This note concerns the sulfur carrier protein ThiS from Vibrio caribbeanicus, and an 85-residue minibinder designed against it.

Target sequence: MTLEKHLSSRVSERVDNNTVNILLNGESRQVHQNSSLYTLVKQEKLIDRGVVIAINNQIIPHHQWEQKLMVEGDNISIFQAIAGG

Starting design, the first template: QKDQIRQLLEVLRNLLKELGADDAARQIENGEERGEPEEVVREVTEFLPKRLEDFDPGDVHGHLESILEELAELAEIFEALVQAQ

Here is the predicted structure of the unmutated complex.
């Protein structure tokens, strides 16, 4: 038995009933059930200027981010200005 | 990259329609139909700030005001995209 086996990331499928699966800019992401868009804003460390968020190609205004809950299968796109240089 | 630009243009079109700026939305649609999304992005940076001036702050209330604010954020994103070229 080797150290490799002990460190094996035998991660059973992380099916967590407290999470939902979303797409974030085309990549699969798990977020906690009942998380708002603002939670995602904090996790991604987004600034609130030069950023828009769309769910299924519909913009969600900044003032709604705290109350807009992410649901299973949401296709979320974040568009932001690239910081100068 | 072209997919992200097309998505951004679709989001912009939807936003302009919500604001009642169907003429501007059609301008974007016509450009997309010609199949040159990077050129459409450049055109947007030229007309969008001027189109924003057409909205009288006193005439835009509630949801439409929020949508207009998102349009201004989109304008910043389009400008950054052109500068990154």
């Amino acid at each position: 038995m080797t150290l490799e086996k002990h460190l094996s990331s035998r991660v059973s499928e992380r099916v967590d009933n407290n999470t939902v699966n979303i797409l974030l800019n085309g990549e699969s992401r798990q977020v906690h059930q009942n998380s708002s868009l603002y939670t995602l804003v904090k996790q991604e460390k987004l600034i609130d200027r030069g950023v828009v968020i769309a769910i299924n190609n519909q913009i969600i205004p900044h003032h709604q981010w705290e109350q807009k809950l992410m649901v299973e299968g949401d296709n979320i796109s974040i568009f932001q200005a690239i910081a100068g240089g | 990259q072209k997919d992200q630009i097309r998505q951004l243009l679709e989001v912009l079109r939807n936003l302009l329609k919500e604001l009642g700026a169907d003429d501007a939305a059609r301008q974007i649609e016509n450009g997309e139909e010609r199949g040159e999304p990077e050129e459409v992005v450049r055109e947007v940076t030229e007309f969008l700030p001027k189109r924003l001036e057409d909205f009288d702050p006193g005439d835009v209330h509630g949801h439409l005001e929020s949508i207009l604010e998102e349009l201004a954020e989109l304008a910043e994103i389009f400008e950054a995209l052109v500068q990154a070229q």

Every structure and every effect on binding described here is computed, taken from predicted models of the complex and not from measurement.

The first step joins two replacements, N14A on helix 1 of the binder and I67W on helix 4. Predicted binding is unchanged, and the template stays as it is. In the template, the side chain of binder Asn14 hydrogen-bonds to the backbone of target Asn57, while binder Ile67 only grazes target Pro61. Ala14 has no polar group with which to keep that hydrogen bond, and it scarcely reaches Asn57. Trp67, by contrast, lies against target Ile59 and Pro61 with its large aromatic side chain. Binder Glu10 and Val11 also lose their packing on Asn57. The gain at one end of the site may offset the loss at the other, but the pair was modelled only together, so the two contributions cannot be separated.

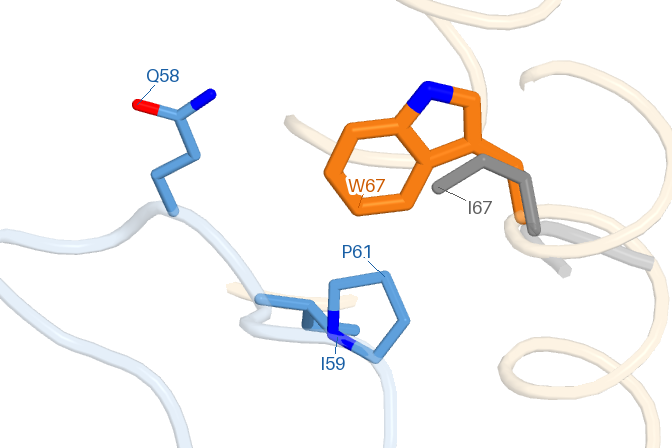
Close-up of I67W with target residues Gln58, Ile59 and Pro61; the old side chain is gray, the new one orange and the target's residues blue. The close-ups each come from a single predicted structure, whose polar contacts are dashed; the text counts only contacts that most of the models share.

The next step is a single replacement near the end of helix 4, A80Q. It is predicted to impair binding, and the template is kept. Binder Ala80 packs on target Ala81, and Gln80 does the same despite being longer and polar. The only listed loss is elsewhere, where binder Ile77 no longer packs on target Val51. These contacts show a small rearrangement but do not really explain the poorer result.

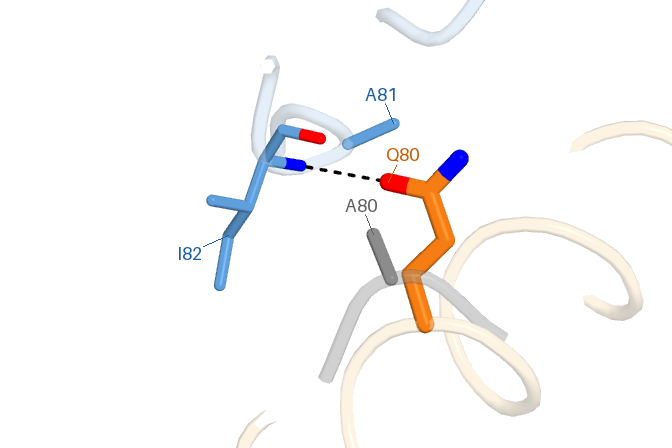
Close-up of A80Q with target residues Ala81 and Ile82.

E70V replaces a charged residue in the middle of helix 4 with a small hydrophobic one. The replacement is predicted to diminish binding severely, to the point that the model no longer places the binder with confidence, and it is not carried forward. Glu70 does several jobs in the template: it packs on target Ile59, Pro61 and His62, and its side chain hydrogen-bonds to both the backbone and the side chain of His62. Valine can offer hydrophobic contact, but its side chain cannot form hydrogen bonds, which probably accounts for much of the loss.

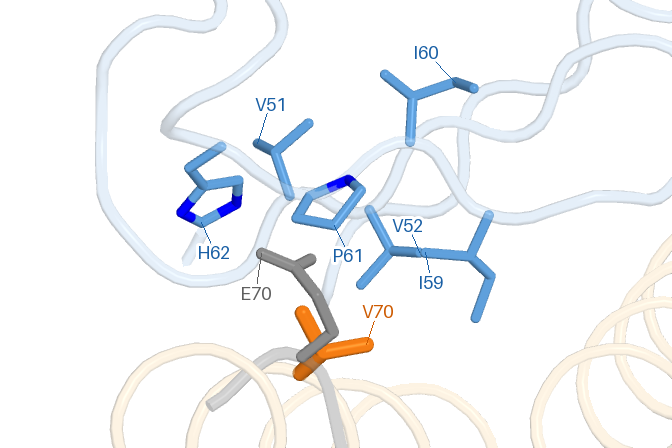
Close-up of E70V with target residues including Ile59, Pro61 and His62.

The same position changes again in E70L/A84R, which also places an arginine close to the end of helix 4. The modelled interaction again gets much weaker, with no dependable placement of the binder, and the template stands. Binder Ala84 has no steady contact with the target, so there is no established interaction there to lose. Leu70 is larger than valine but equally unable to replace the hydrogen bonds of Glu70 to target His62. That fits the result of the previous step, although the added positive charge of Arg84 may also contribute, and this pair does not tell the two apart.

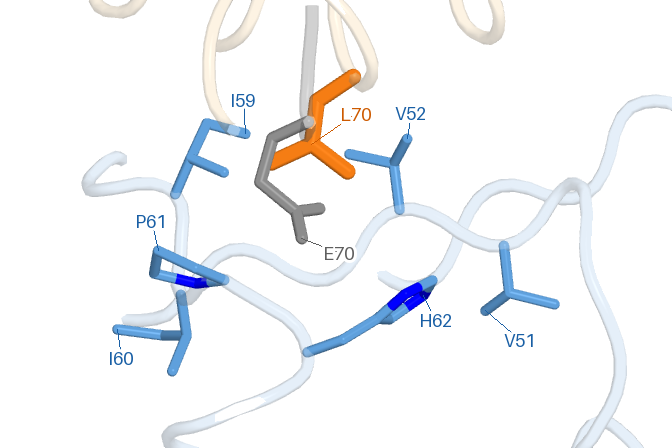
Close-up of E70L with target residues including Ile59, Pro61 and His62.

On helix 1, L8N exchanges a hydrophobic side chain for a polar one of similar size. Predicted binding is greatly reduced, the binder loses its confident placement, and Leu8 remains in the template. Leu8 packs on target Phe79, an aromatic residue on a strand. Asparagine is a poor partner for such a surface, since its amide prefers water or a hydrogen-bonding group, and this mismatch in polarity is the likely reason.

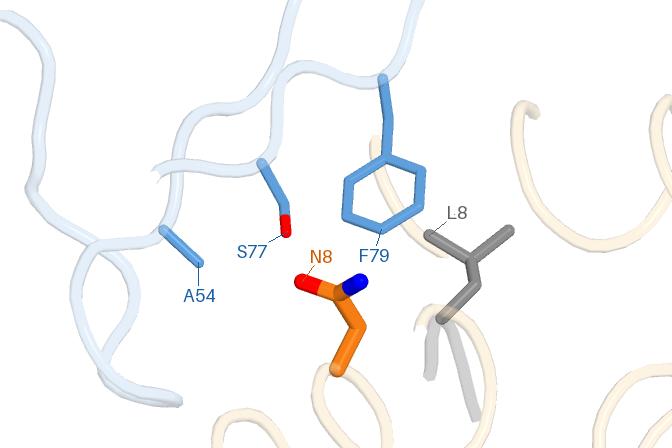
Close-up of L8N with target residues Ala54, Ser77 and Phe79.

L15A/E70D shortens two binder side chains at once, one on helix 1 and one on helix 4. This step is predicted to impair binding, and neither replacement is kept. Leu15 packs on target Ile59, which Ala15 hardly reaches. Asp70 retains the negative charge, the packing on Ile59 and a hydrogen bond to the side chain of target His62, but loses the packing on Pro61 and His62 and the hydrogen bond to the His62 backbone. Nearby, binder Glu73 gains a hydrogen bond to His62 and gives up its bond to the Gly50 backbone, Glu76 loses its salt bridge with target Arg49, and Ile77 loses Val51. Reduced reach at both positions is a reasonable explanation, though the share of each is unknown.

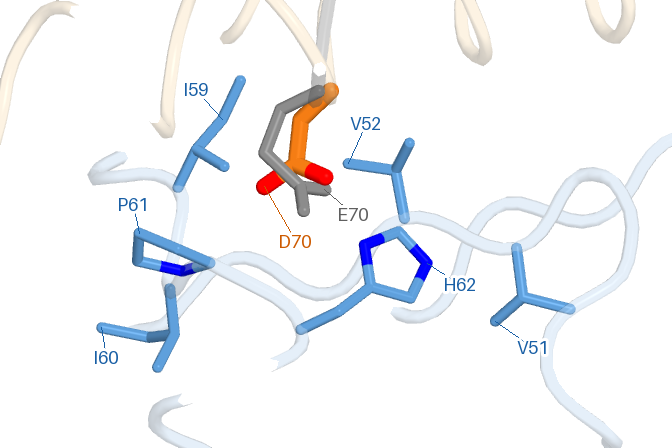
Close-up of E70D with target residues including Ile59, Pro61 and His62.

V11T, on helix 1, swaps a methyl group for a hydroxyl and leaves the side chain almost the same size. Even so, the modelled interaction gets far weaker and the binder has no reliable position; Val11 stays. In the template Val11 packs on target Asn57, Ile59 and Phe79, a largely hydrophobic set of neighbors. Because the size barely changes, the added polarity is the probable cause.

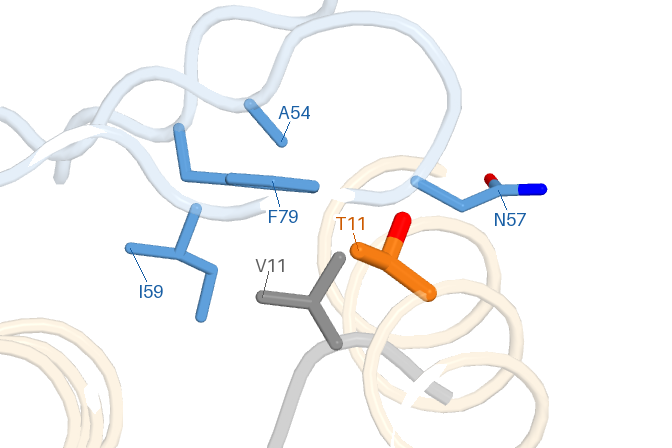
Close-up of V11T with target residues Ala54, Asn57, Ile59 and Phe79.

E70D/E73L returns to helix 4, shortening one acidic residue and replacing another with leucine. The pair is predicted to diminish binding strongly, again without a trustworthy placement, and the template is unchanged. Glu73 packs on target Arg49 and His62 and hydrogen-bonds to the backbone of Gly50; leucine cannot make that bond. Asp70, for its part, is shorter than the Glu70 that holds His62. Either replacement could be responsible, or both, and nothing in this step isolates them.

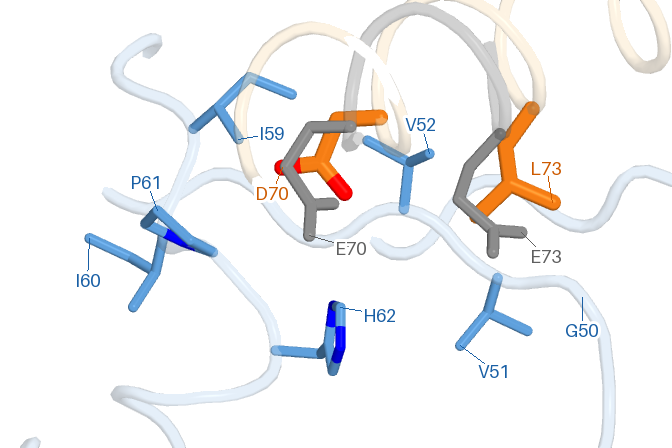
Close-up of E70D and E73L with target residues including Gly50, Val52, Ile59 and His62.

V11I adds one methylene group to the binder side chain at position 11. With this replacement predicted binding is improved, and Ile11 becomes part of the template. The new side chain packs on target Ile59 and Phe79, and the slightly larger hydrophobic surface probably suits these two residues. The contact list is not uniformly favorable: packing on Asn57 by residues 10 and 11 is lost, as are the hydrogen bond from Asn14 to the Asn57 backbone and the packing of Glu70 on His62, while Glu76 gains packing on Gly50. The contacts therefore account for the improvement only in part.

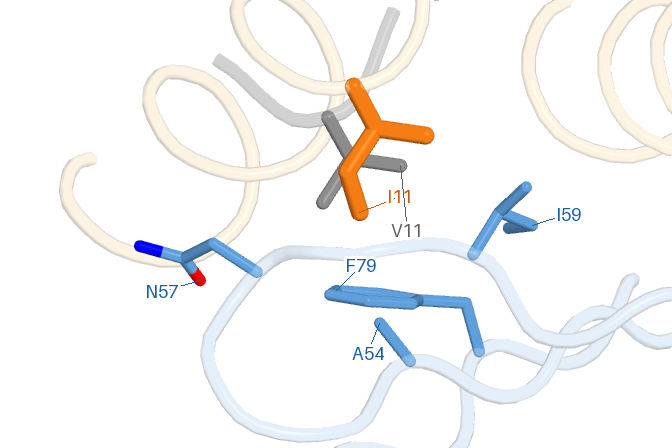
Close-up of V11I with target residues Ala54, Asn57, Ile59 and Phe79.

A80Q is now modelled again, this time on the template that carries Ile11. It is predicted to impair binding here too, so Ala80 is retained. As before, Gln80 keeps the packing on target Ala81 that Ala80 already had. Binder Glu76 loses its packing on target Gly50, and Ile77 loses Val51. The longer side chain finds no new partner, so it brings no visible compensation for these losses, but why they occur is not clear from the contacts.

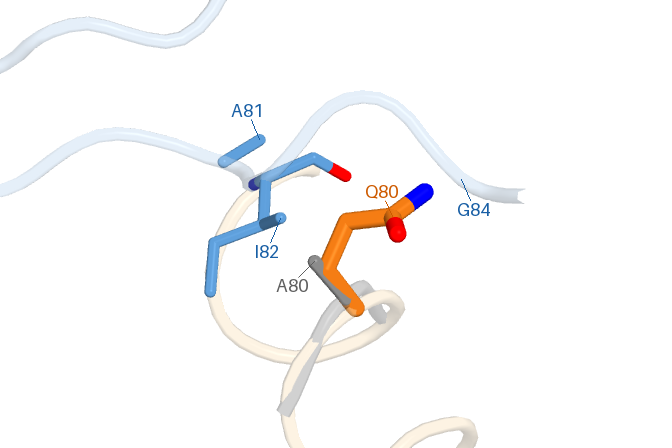
Close-up of A80Q, on the template with Ile11, with target residues Ala81, Ile82 and Gly84.

Q4T replaces a long polar side chain near the start of helix 1 with a shorter one. Predicted binding is essentially unchanged, and Gln4 stays in the template. Both residues pack on target Phe79, and no other contact is listed as altered. The shorter threonine evidently keeps enough contact in the model, which suggests that this edge of the site is tolerant of the difference in length.

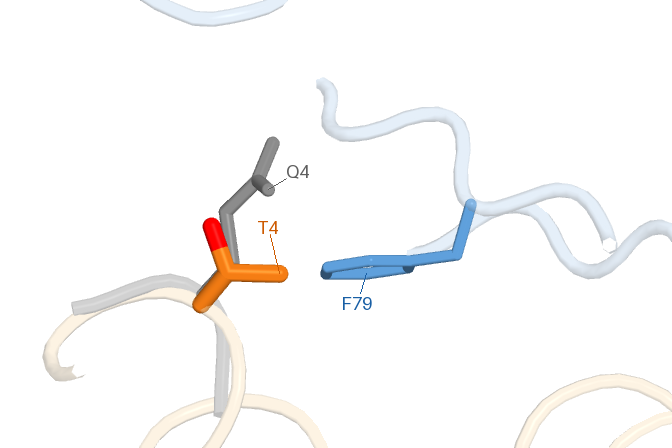
Close-up of Q4T with target residue Phe79.

I67L/A80Q combines a change of hydrophobic shape on helix 4 with the glutamine already seen at position 80. Together they are predicted to improve binding, and both enter the template. Leu67 now touches target Pro61 lightly, where Ile67 had no steady contact. Gln80 packs on Ile82 as well as Ala81. On helix 1, Ile11 gains packing on target Ala54 and Asn57, and Asn14 regains its hydrogen bond to the Asn57 backbone; on helix 4, Glu73 loses its packing on Arg49 and His62, and Leu74 loses Val52. Since A80Q alone reduced predicted binding on this same template, the gain depends on having Leu67 beside it. I67L was not modelled alone, so the benefit belongs to the pair.

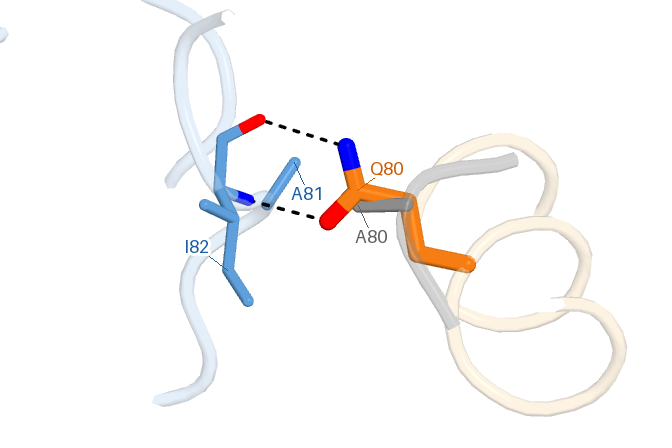
Close-up of A80Q, introduced together with I67L, with target residues Ala81 and Ile82.

E73L, a replacement that appeared earlier beside E70D, is now made by itself. The modelled interaction gets stronger, and Leu73 joins the template. Glu73 had been hydrogen-bonding to the backbone of target Gly50 and Val51. Leu73 gives up those bonds and packs on Gly50 and Val52 instead. Hydrophobic contact with Val52 may be worth more here than the hydrogen bonds of a charged side chain. The contrast with the earlier pair points toward Asp70 as a source of its trouble, but the templates also differ, so this remains tentative.

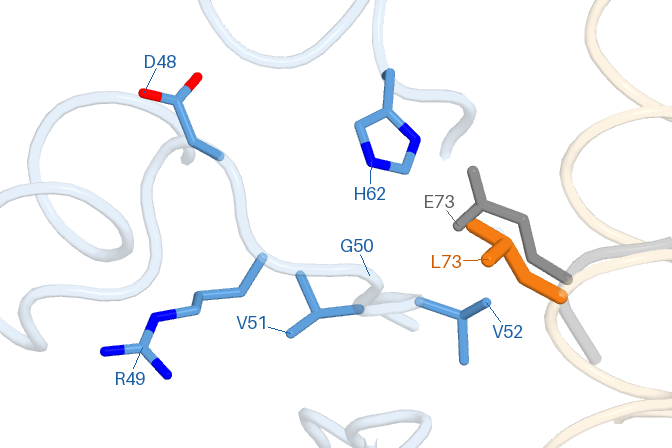
Close-up of E73L with target residues including Gly50, Val51 and Val52.

At position 8 on helix 1, L8M exchanges one hydrophobic side chain for another that is longer and more flexible. Predicted binding is unchanged, and the template keeps Leu8. Leucine and methionine both pack on target Phe79. Set against the large loss with asparagine, this suggests that the position needs a hydrophobic side chain more than it needs one exact shape.

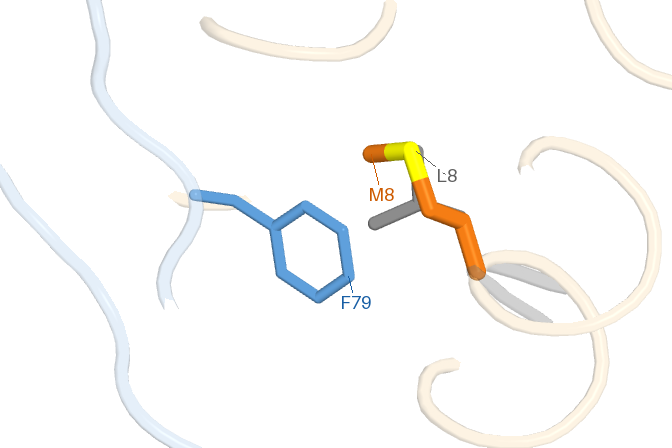
Close-up of L8M with target residue Phe79.

H63E introduces a negative charge at the beginning of helix 4. It leaves predicted binding about where it was, and binder His63 is kept. That histidine makes only slight contact with target Pro61, His63 and Gln64. Glu63 hydrogen-bonds to target His63 and Gln64, yet these additional bonds bring no predicted advantage. They may lie too near the edge of the interface to count for much, though the contacts do not settle the point.

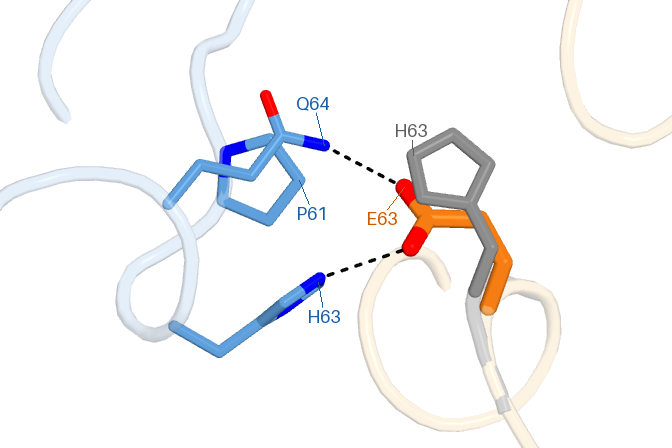
Close-up of H63E with target residues Pro61, His63 and Gln64.

L73G/L74M alters two neighboring binder residues on helix 4, removing one side chain and lengthening the other. Predicted binding is reduced, and both leucines stay. Leu73 packs on target Gly50 and Val52, whereas Gly73 has no side chain and only brushes Val52. Met74 does pack on Val52, which Leu74 merely grazed. That new contact does not make up for the whole change. Loss of the hydrophobic side chain at 73 is the likelier cause, and glycine may also loosen the helix, but the two replacements were not separated.

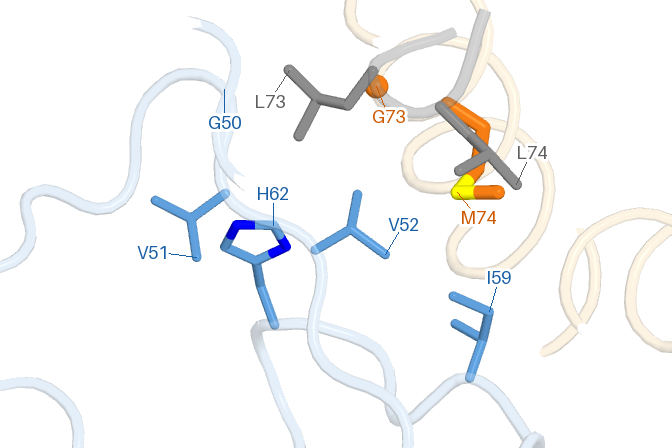
Close-up of L73G and L74M with target residues including Gly50, Val51 and Val52.

H63E/S66A brings back the glutamate at position 63 and removes a hydroxyl group one helical turn further along helix 4. The pair leaves predicted binding unchanged, and the template is not altered. Glu63 again hydrogen-bonds to target His63 and Gln64. Ser66 had packed on target Pro61 and hydrogen-bonded to target His63; Ala66, without the hydroxyl, only skims both. As H63E alone also made no difference, losing the Ser66 contacts appears to cost little, at least when Glu63 is present.

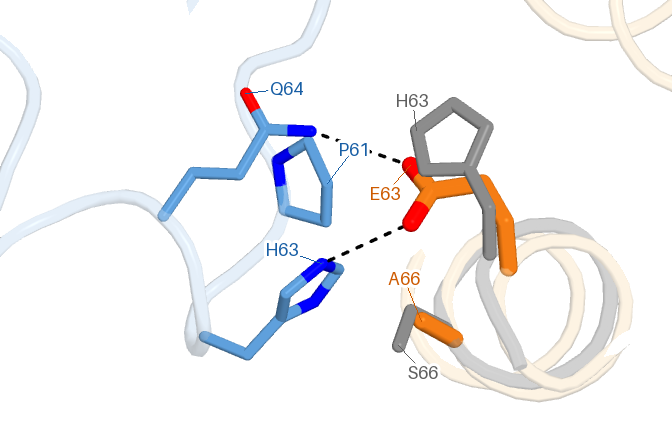
Close-up of H63E and S66A with target residues Pro61, His63 and Gln64.

I11K puts a long, positively charged side chain at the position on helix 1 where isoleucine now sits. It is predicted to impair binding drastically, with no confident placement of the binder, and Ile11 remains. In the template Ile11 packs on target Ala54, Asn57, Ile59 and Phe79. A charged amine is poorly suited to such a mostly hydrophobic setting, which is the likely reason and agrees with the result for threonine.

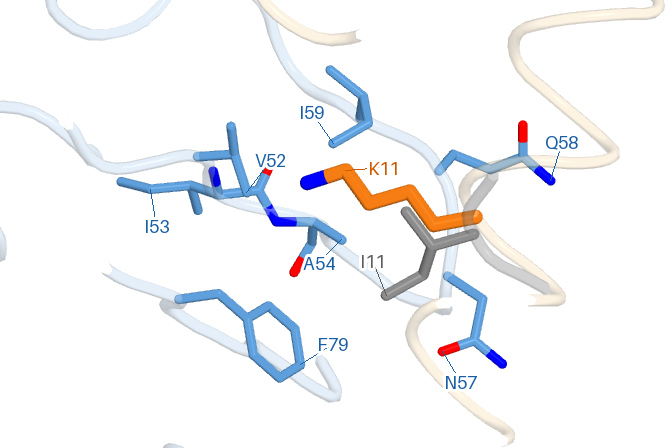
Close-up of I11K, laid onto the pose of the earlier design, with target residues including Ala54, Asn57, Ile59 and Phe79.

The template at this point is the best design overall. It differs from the starting design by V11I, I67L, E73L and A80Q, and its predicted binding is far better.

Best design: QKDQIRQLLEILRNLLKELGADDAARQIENGEERGEPEEVVREVTEFLPKRLEDFDPGDVHGHLESLLEELALLAEIFEQLVQAQ

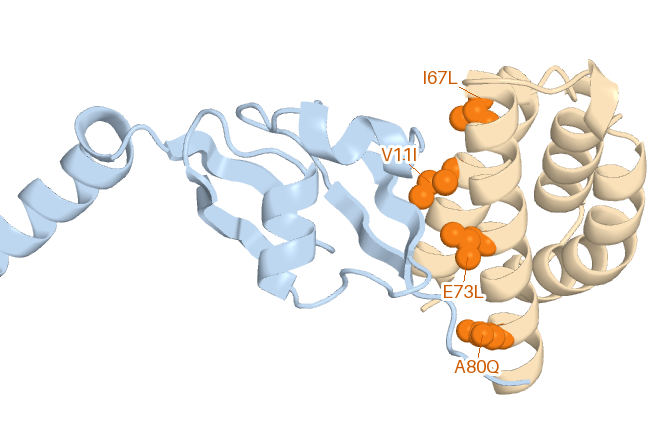
The whole complex of the best design, with the target in pale blue, the binder in pale orange and the side chains that differ from the starting design shown as orange spheres.

For this target, the predictions favor a binder that sets two helices against a hydrophobic patch and satisfies the polar groups at its border. On helix 1, positions 8 and 11 matter most among those varied. Position 8 calls for a hydrophobic side chain against target Phe79, and leucine or methionine serves equally well. Position 11 calls for a purely hydrophobic one near Ile59 and Phe79, with isoleucine favored over valine; threonine and lysine are both predicted to be very damaging. Leu15 packs on Ile59 and is probably best left large, though its shortening was modelled only alongside E70D. Asn14 and Gln7 reach target Asn57 through hydrogen bonds, but the value of those bonds is not established.

On helix 4, position 70 favors glutamate, which combines packing on Ile59 and Pro61 with hydrogen bonds to His62. Valine alone is predicted to be very harmful, and leucine and aspartate appear only in weakened pairs. Position 73 favors leucine over glutamate, for contact with Gly50 and Val52, and glycine there is doubtful. Ile77, never varied, packs on Val52, Phe79, Gln80 and Ala81. Leucine at 67 and glutamine at 80 are favored as a pair; glutamine without that leucine is predicted to be a step backward. Positions 4, 63 and 66 look tolerant of the changes modelled.

What to avoid, then, is polarity or charge facing Phe79 and Ile59, and a purely hydrophobic side chain where His62 needs a hydrogen-bonding partner. An added hydrogen bond at the edge is no assurance of a gain, and a replacement that fails by itself may still be useful beside the right neighbor.